Q: The target is a GNAT family N-acetyltransferase from Thiomicrorhabdus.

Target sequence: MATIMNETVYQKAQTHDIHLLNHFLKQHHQASASRGDFNYIAKRDNTIVGCARLISIGSTNQMENSFWLRGVFVREENRRQGIASQLIEFMHQDLLQRQTMDGLSESTCFAFPLRHLNGFYEALGYEHCEIDSLPESLQQRYRQALNTGKNWLCMMKTID

Starting binder: MEYSLTEKELRKLEEQVRDIGYDNGLSEEEIEQSLAYFREDLANYGVVISDDEASSSPELSELFFNS

A: All structures and binding changes here are a model's predictions, not experimental observations.

Q: Does replacing the binder's Asp41 with Phe improve predicted binding?

A: No, it is a large regression. Asp41, in helix 2, forms a salt bridge with the target's Arg115 and a hydrogen bond to its Asn151. Phenylalanine can make neither, which may be why the variant has no reliable placement.

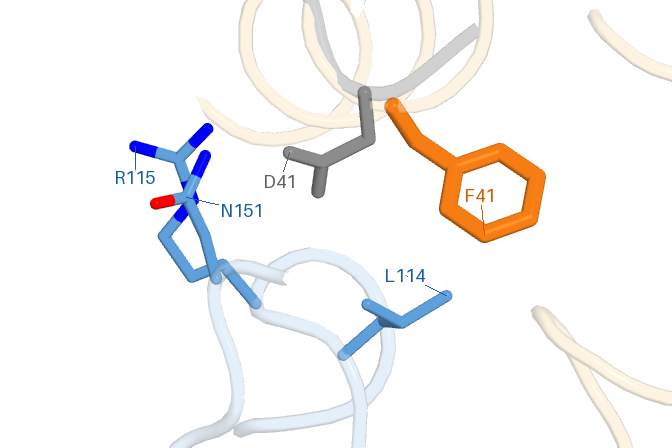
Asp41 to Phe, overlaid on the earlier pose near the target's Arg115 and Asn151, with the old side chain gray, the new orange and target residues blue. Throughout, dashed lines are the polar contacts of just the one model drawn; only those that persist from model to model count as bonds in the text.

Q: Does Phe38 to His with Glu62 to Met gain or lose affinity?

A: It loses a great deal of predicted affinity. In the baseline, Phe38 in helix 2 rests against the target's His116, and Glu62 in helix 3 against its Gln30. The variant's position is uncertain, and neither replacement can be blamed alone.

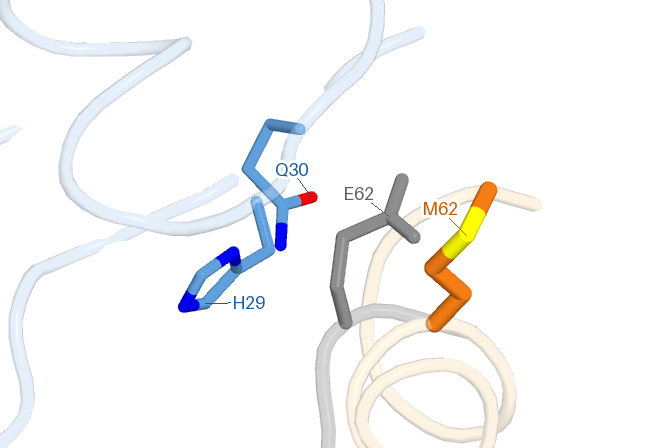
Glu62 to Met beside the target's His29 and Gln30.

Q: Does Phe64 to Asn with Asn66 to Thr help or hurt?

A: It hurts predicted binding badly. Phe64, in helix 3, lies against the target's Leu114 and His116, while Asn66, in the tail, hydrogen-bonds to its Gln30 and touches Gly71, Val72 and Phe73. No dependable pose emerges; losing the ring, the amide's reach or both could be responsible.

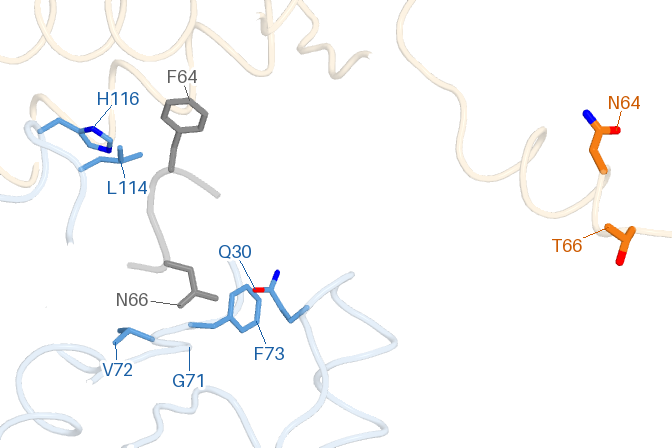
Phe64 to Asn and Asn66 to Thr, overlaid on the earlier pose near the target's Gln30, Phe73, Leu114 and His116.

Q: Would you expect Gln16 to Arg with Ser67 to Pro to loosen the hold?

A: No, the modelled hold tightens, and this becomes the baseline. Terminal Ser67 touches the target's Pro113 and hydrogen-bonds to its Tyr121. Proline keeps Pro113, adds Trp152 and trades that bond for a backbone one to the target's Arg70. The binder's Asn66 also gains bonds to Arg70 and Gly71. In helix 1, Gln16 only grazes the target's Arg79, whereas arginine leans on it despite their like charges. A better-seated tail is a plausible cause, but the replacements are not separated.

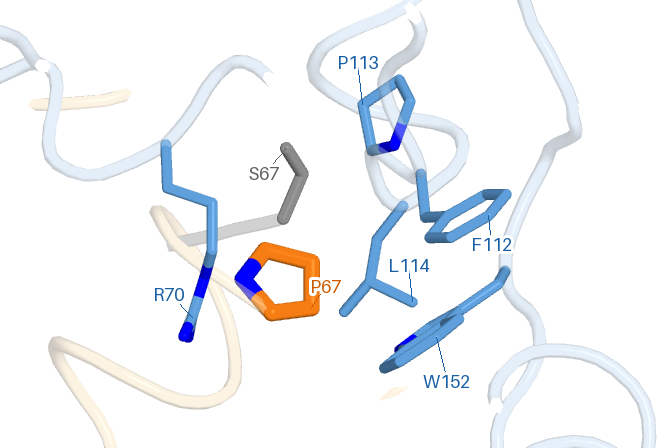
Ser67 to Pro, with the old binder overlaid on the new pose, near the target's Arg70, Pro113 and Trp152.

Q: Should I prioritize Arg18 to Leu?

A: There is no particular reason to; predicted binding is about unchanged. Either side chain at this helix 1 position only brushes the target's Arg80. The baseline keeps arginine.

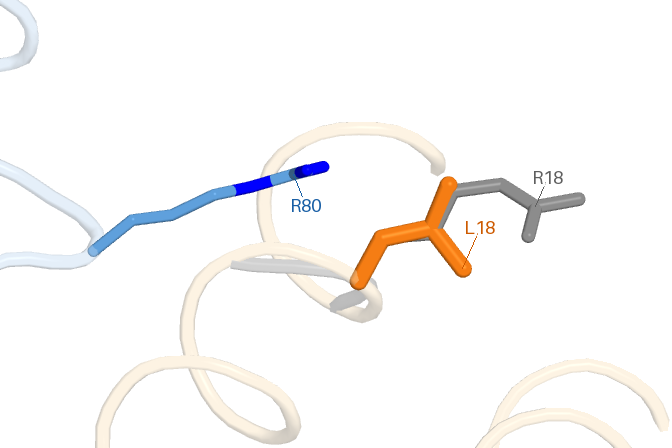
Arg18 to Leu near the target's Arg80.

Q: Is Phe38 to Thr affinity-enhancing, affinity-reducing or neutral?

A: Strongly affinity-reducing, by prediction. The model cannot settle on a placement. Short, polar threonine probably cannot replace the broad face that phenylalanine offers the target's His116.

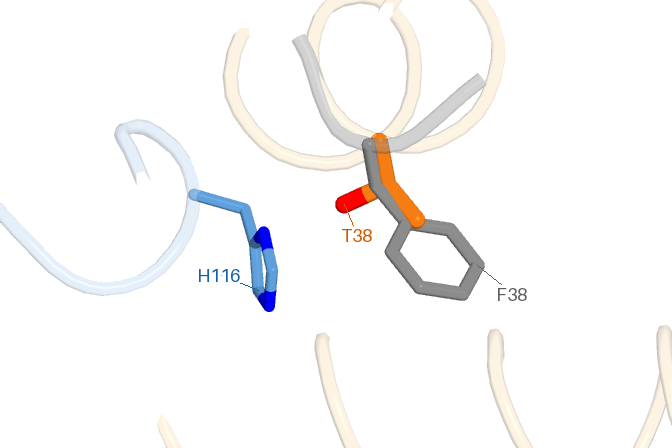
Phe38 to Thr, overlaid on the earlier pose beside the target's His116.

Q: Is Phe38 to Tyr with Glu62 to Met an improvement?

A: No, it is a large predicted regression, with no trustworthy pose. Tyrosine retains the ring that meets the target's His116 but adds a hydroxyl. Glu62 now only skims the target's Ala31 and Arg70, so suspicion falls on position 38, though methionine may contribute.

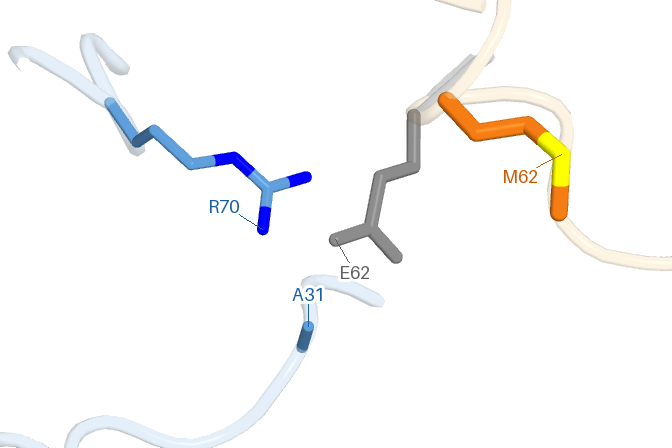
Glu62 to Met, overlaid on the earlier pose near the target's Ala31 and Arg70.

Q: Does Lys8 to Glu gain or lose affinity?

A: It gains predicted affinity and joins the baseline. Neither residue, early in helix 1, makes lasting contact with the target, so direct contacts do not explain this. Farther along, the binder's Asp23 stops leaning on the target's Arg80 and gains hydrogen bonds to the backbone of its Ile83 and Ser85, suggesting an indirect effect.

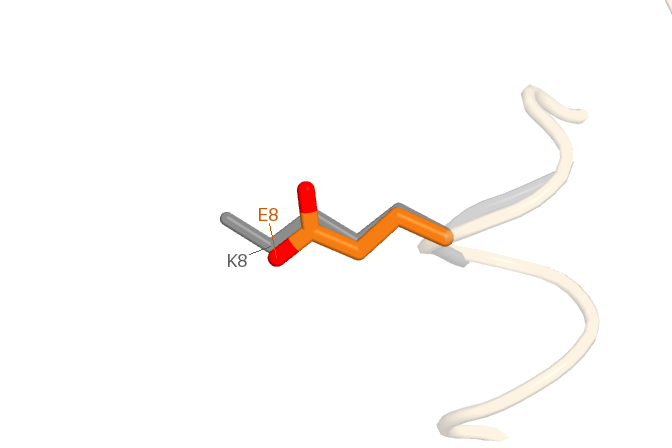
Lys8 to Glu, with no target residue close enough to draw.

Q: Does Glu62 to Ile with Phe64 to Asn help or hurt?

A: It hurts greatly in the prediction, leaving the pose unresolved. Glu62 has only glancing contact with the target's Ala31, whereas Phe64 sits against its Leu114 and His116. Both variants carrying Asn64 fare poorly, which points to the lost ring without isolating it.

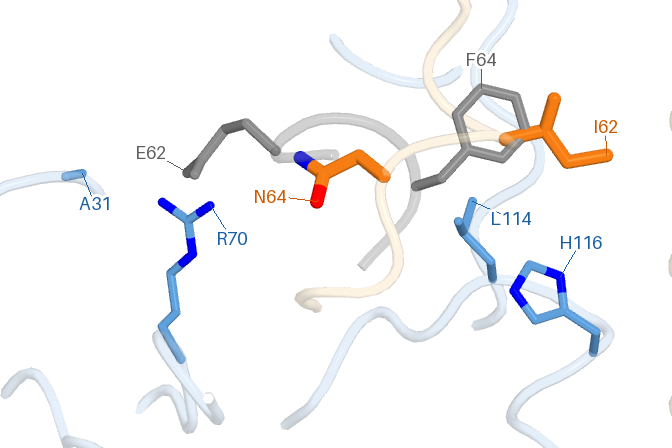
Glu62 to Ile and Phe64 to Asn near the target's Ala31, Arg70, Leu114 and His116.

Q: Would you expect Lys12 to His with Glu40 to Tyr to loosen the hold?

A: Yes, the computed hold loosens sharply, and the placement becomes unreliable. Lys12 in helix 1 forms a salt bridge with the target's Glu76, and Glu40 in helix 2 with its Arg115. Both replacements are largely uncharged, so either broken pairing could matter.

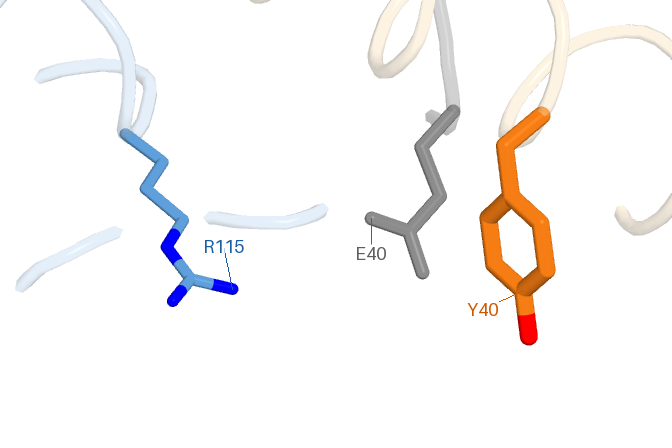
Glu40 to Tyr beside the target's Arg115.

Q: Should I prioritize Phe38 to Leu?

A: No, predicted binding falls steeply. Leucine still meets the target's His116, but the binder's Asp23 loses its bonds to the target's backbone. The binder's Glu15 also loses a salt bridge with the target's Arg80 and sits near its like-charged Glu76. Despite some new contacts, the smaller side chain seems to unsettle helix 1.

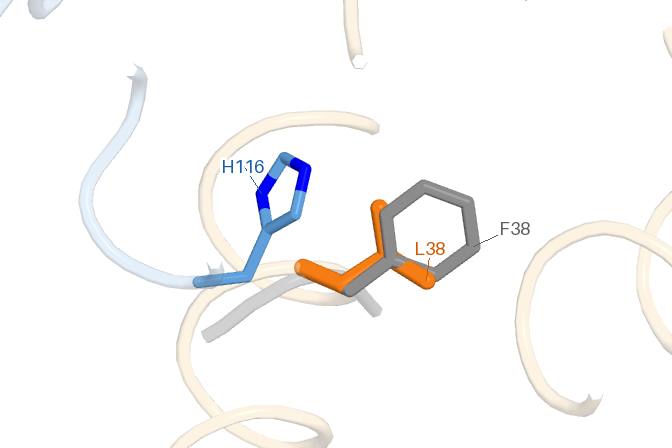
Phe38 to Leu beside the target's His116.

Q: How would you classify Tyr37 to Asp?

A: As affinity-reducing, in the model. Tyr37, in helix 2, lies against the target's Arg115 and His116. Aspartate keeps both contacts and adds a salt bridge to Arg115, yet the binder's Asp23 again loses its hydrogen bonds to the target's backbone. With the binder's Glu40 and Asp41 already serving Arg115, a ring may be worth more than another acid.

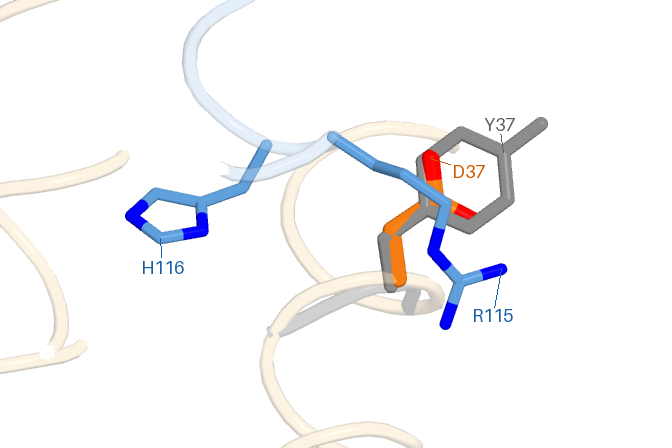
Tyr37 to Asp beside the target's Arg115 and His116.

Q: Is Arg18 to Lys an improvement?

A: No, predicted binding is neither clearly better nor worse, and the baseline stays. Lysine, like arginine and leucine, scarcely reaches the target's Arg80, so this position appears tolerant.

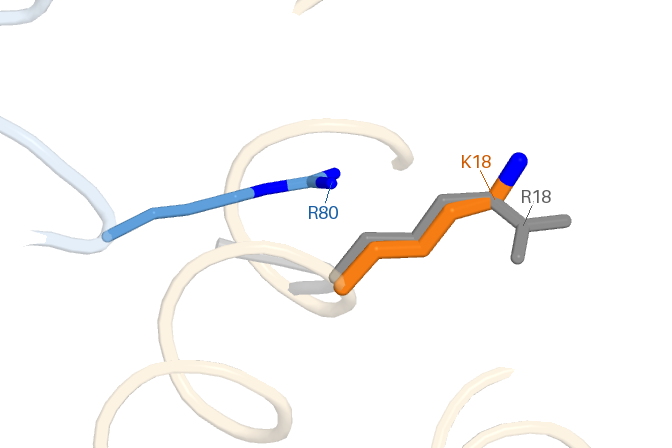
Arg18 to Lys near the target's Arg80.

Q: Does Asn24 to Val gain or lose affinity?

A: It gains a great deal of predicted affinity and becomes the baseline. Asn24, in helix 1, touches the target's Phe120 and Ala123 and hydrogen-bonds to the Phe120 backbone. Valine gives up that bond but keeps both contacts, and probably suits this nonpolar patch better. The binder's Asp23 also gains contact with the target's Ala84 and another bond to Ser85, while the binder's Tyr45 bonds to the target's Gly149 backbone.

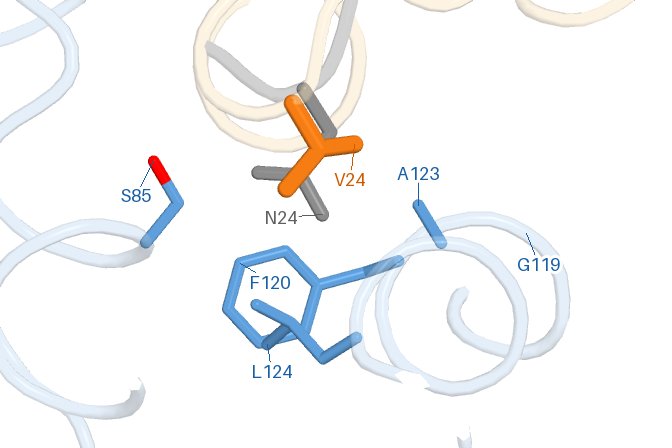
Asn24 to Val near the target's Ser85, Phe120 and Ala123.

Q: On this baseline, does Asp41 to Phe help or hurt?

A: It hurts predicted binding severely. Phenylalanine finds the target's Leu114 and His116 but forfeits the salt bridge to its Arg115. The binder's Ser34 also loses His116, and its Phe64 loses Leu114. The new nonpolar contacts apparently cannot make up for these losses.

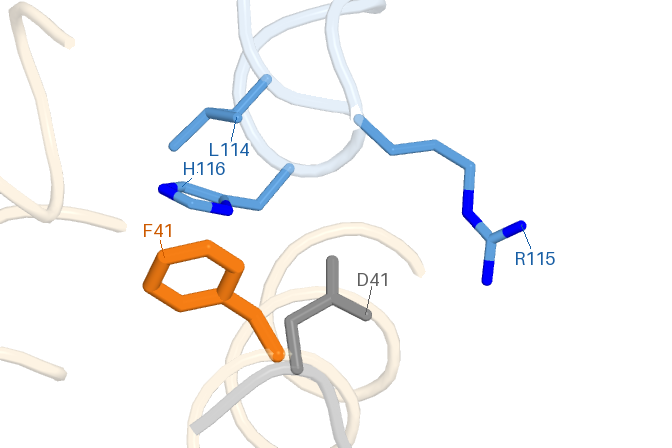
Asp41 to Phe near the target's Leu114, Arg115 and His116.

Q: Would you expect Phe38 to Leu to loosen this baseline's hold?

A: Yes, the modelled hold loosens, though less drastically than before. Leucine keeps contact with the target's His116, and the binder's Val17 and Phe65 join it there. However, the binder's Ser34 and Tyr45 lose their hydrogen bonds to the target's His116 and Gly149 backbones. Phenylalanine's shape may help position helix 2.

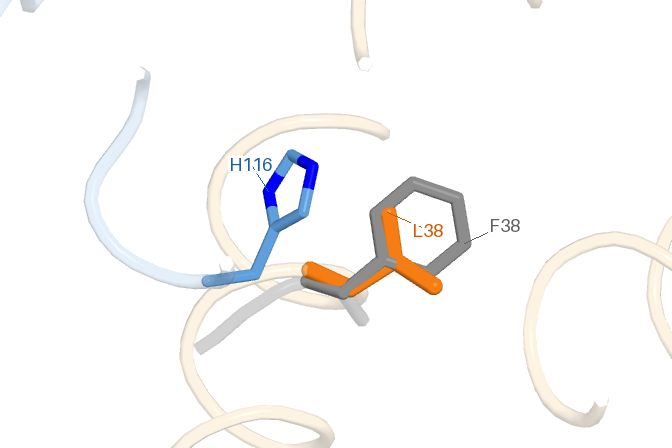
Phe38 to Leu beside the target's His116.

Q: Which design is best overall?

A: The one carrying Lys8 to Glu, Gln16 to Arg, Asn24 to Val and Ser67 to Pro. It is predicted to bind far better than the start, with a confidently modelled interface.

Its sequence: MEYSLTEEELRKLEERVRDIGYDVGLSEEEIEQSLAYFREDLANYGVVISDDEASSSPELSELFFNP

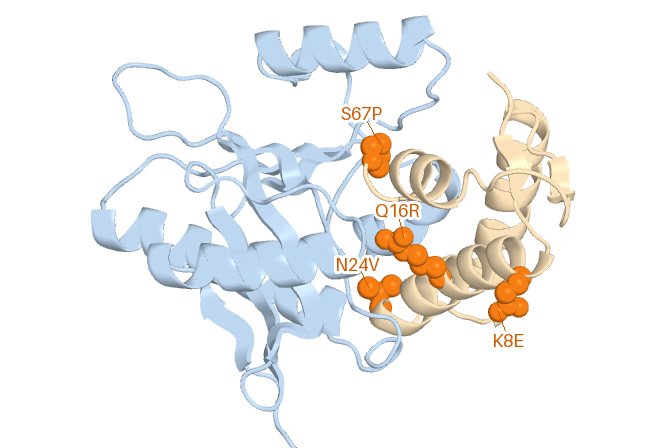
The final complex, with the target pale blue, the binder pale orange and the changed side chains as orange spheres.

Q: What does this target want from a binder?

A: The predictions favor aromatic rings around the target's His116: Tyr37, Phe38 and, less directly shown, Phe64. They favor acids facing its Arg115, especially Asp41 and probably Glu40, and a small nonpolar residue such as Val24 against its Phe120 and Ala123.

In the best model, the binder's Asp23 hydrogen-bonds to the target's backbone from Gly82 to Ser85, and the acids Glu15 and Asp19 pair with its Arg80, although these positions are not varied. The tail's Asn66 and Pro67 meet the target's Arg70, with proline's benefit seen only alongside Arg16. Glutamate is preferred at binder position 8, for unclear reasons, while position 18 looks flexible.

The predictions argue against shrinking Phe38, putting phenylalanine at 41, or trading Tyr37 for another acid, even when the replacement makes contacts of its own.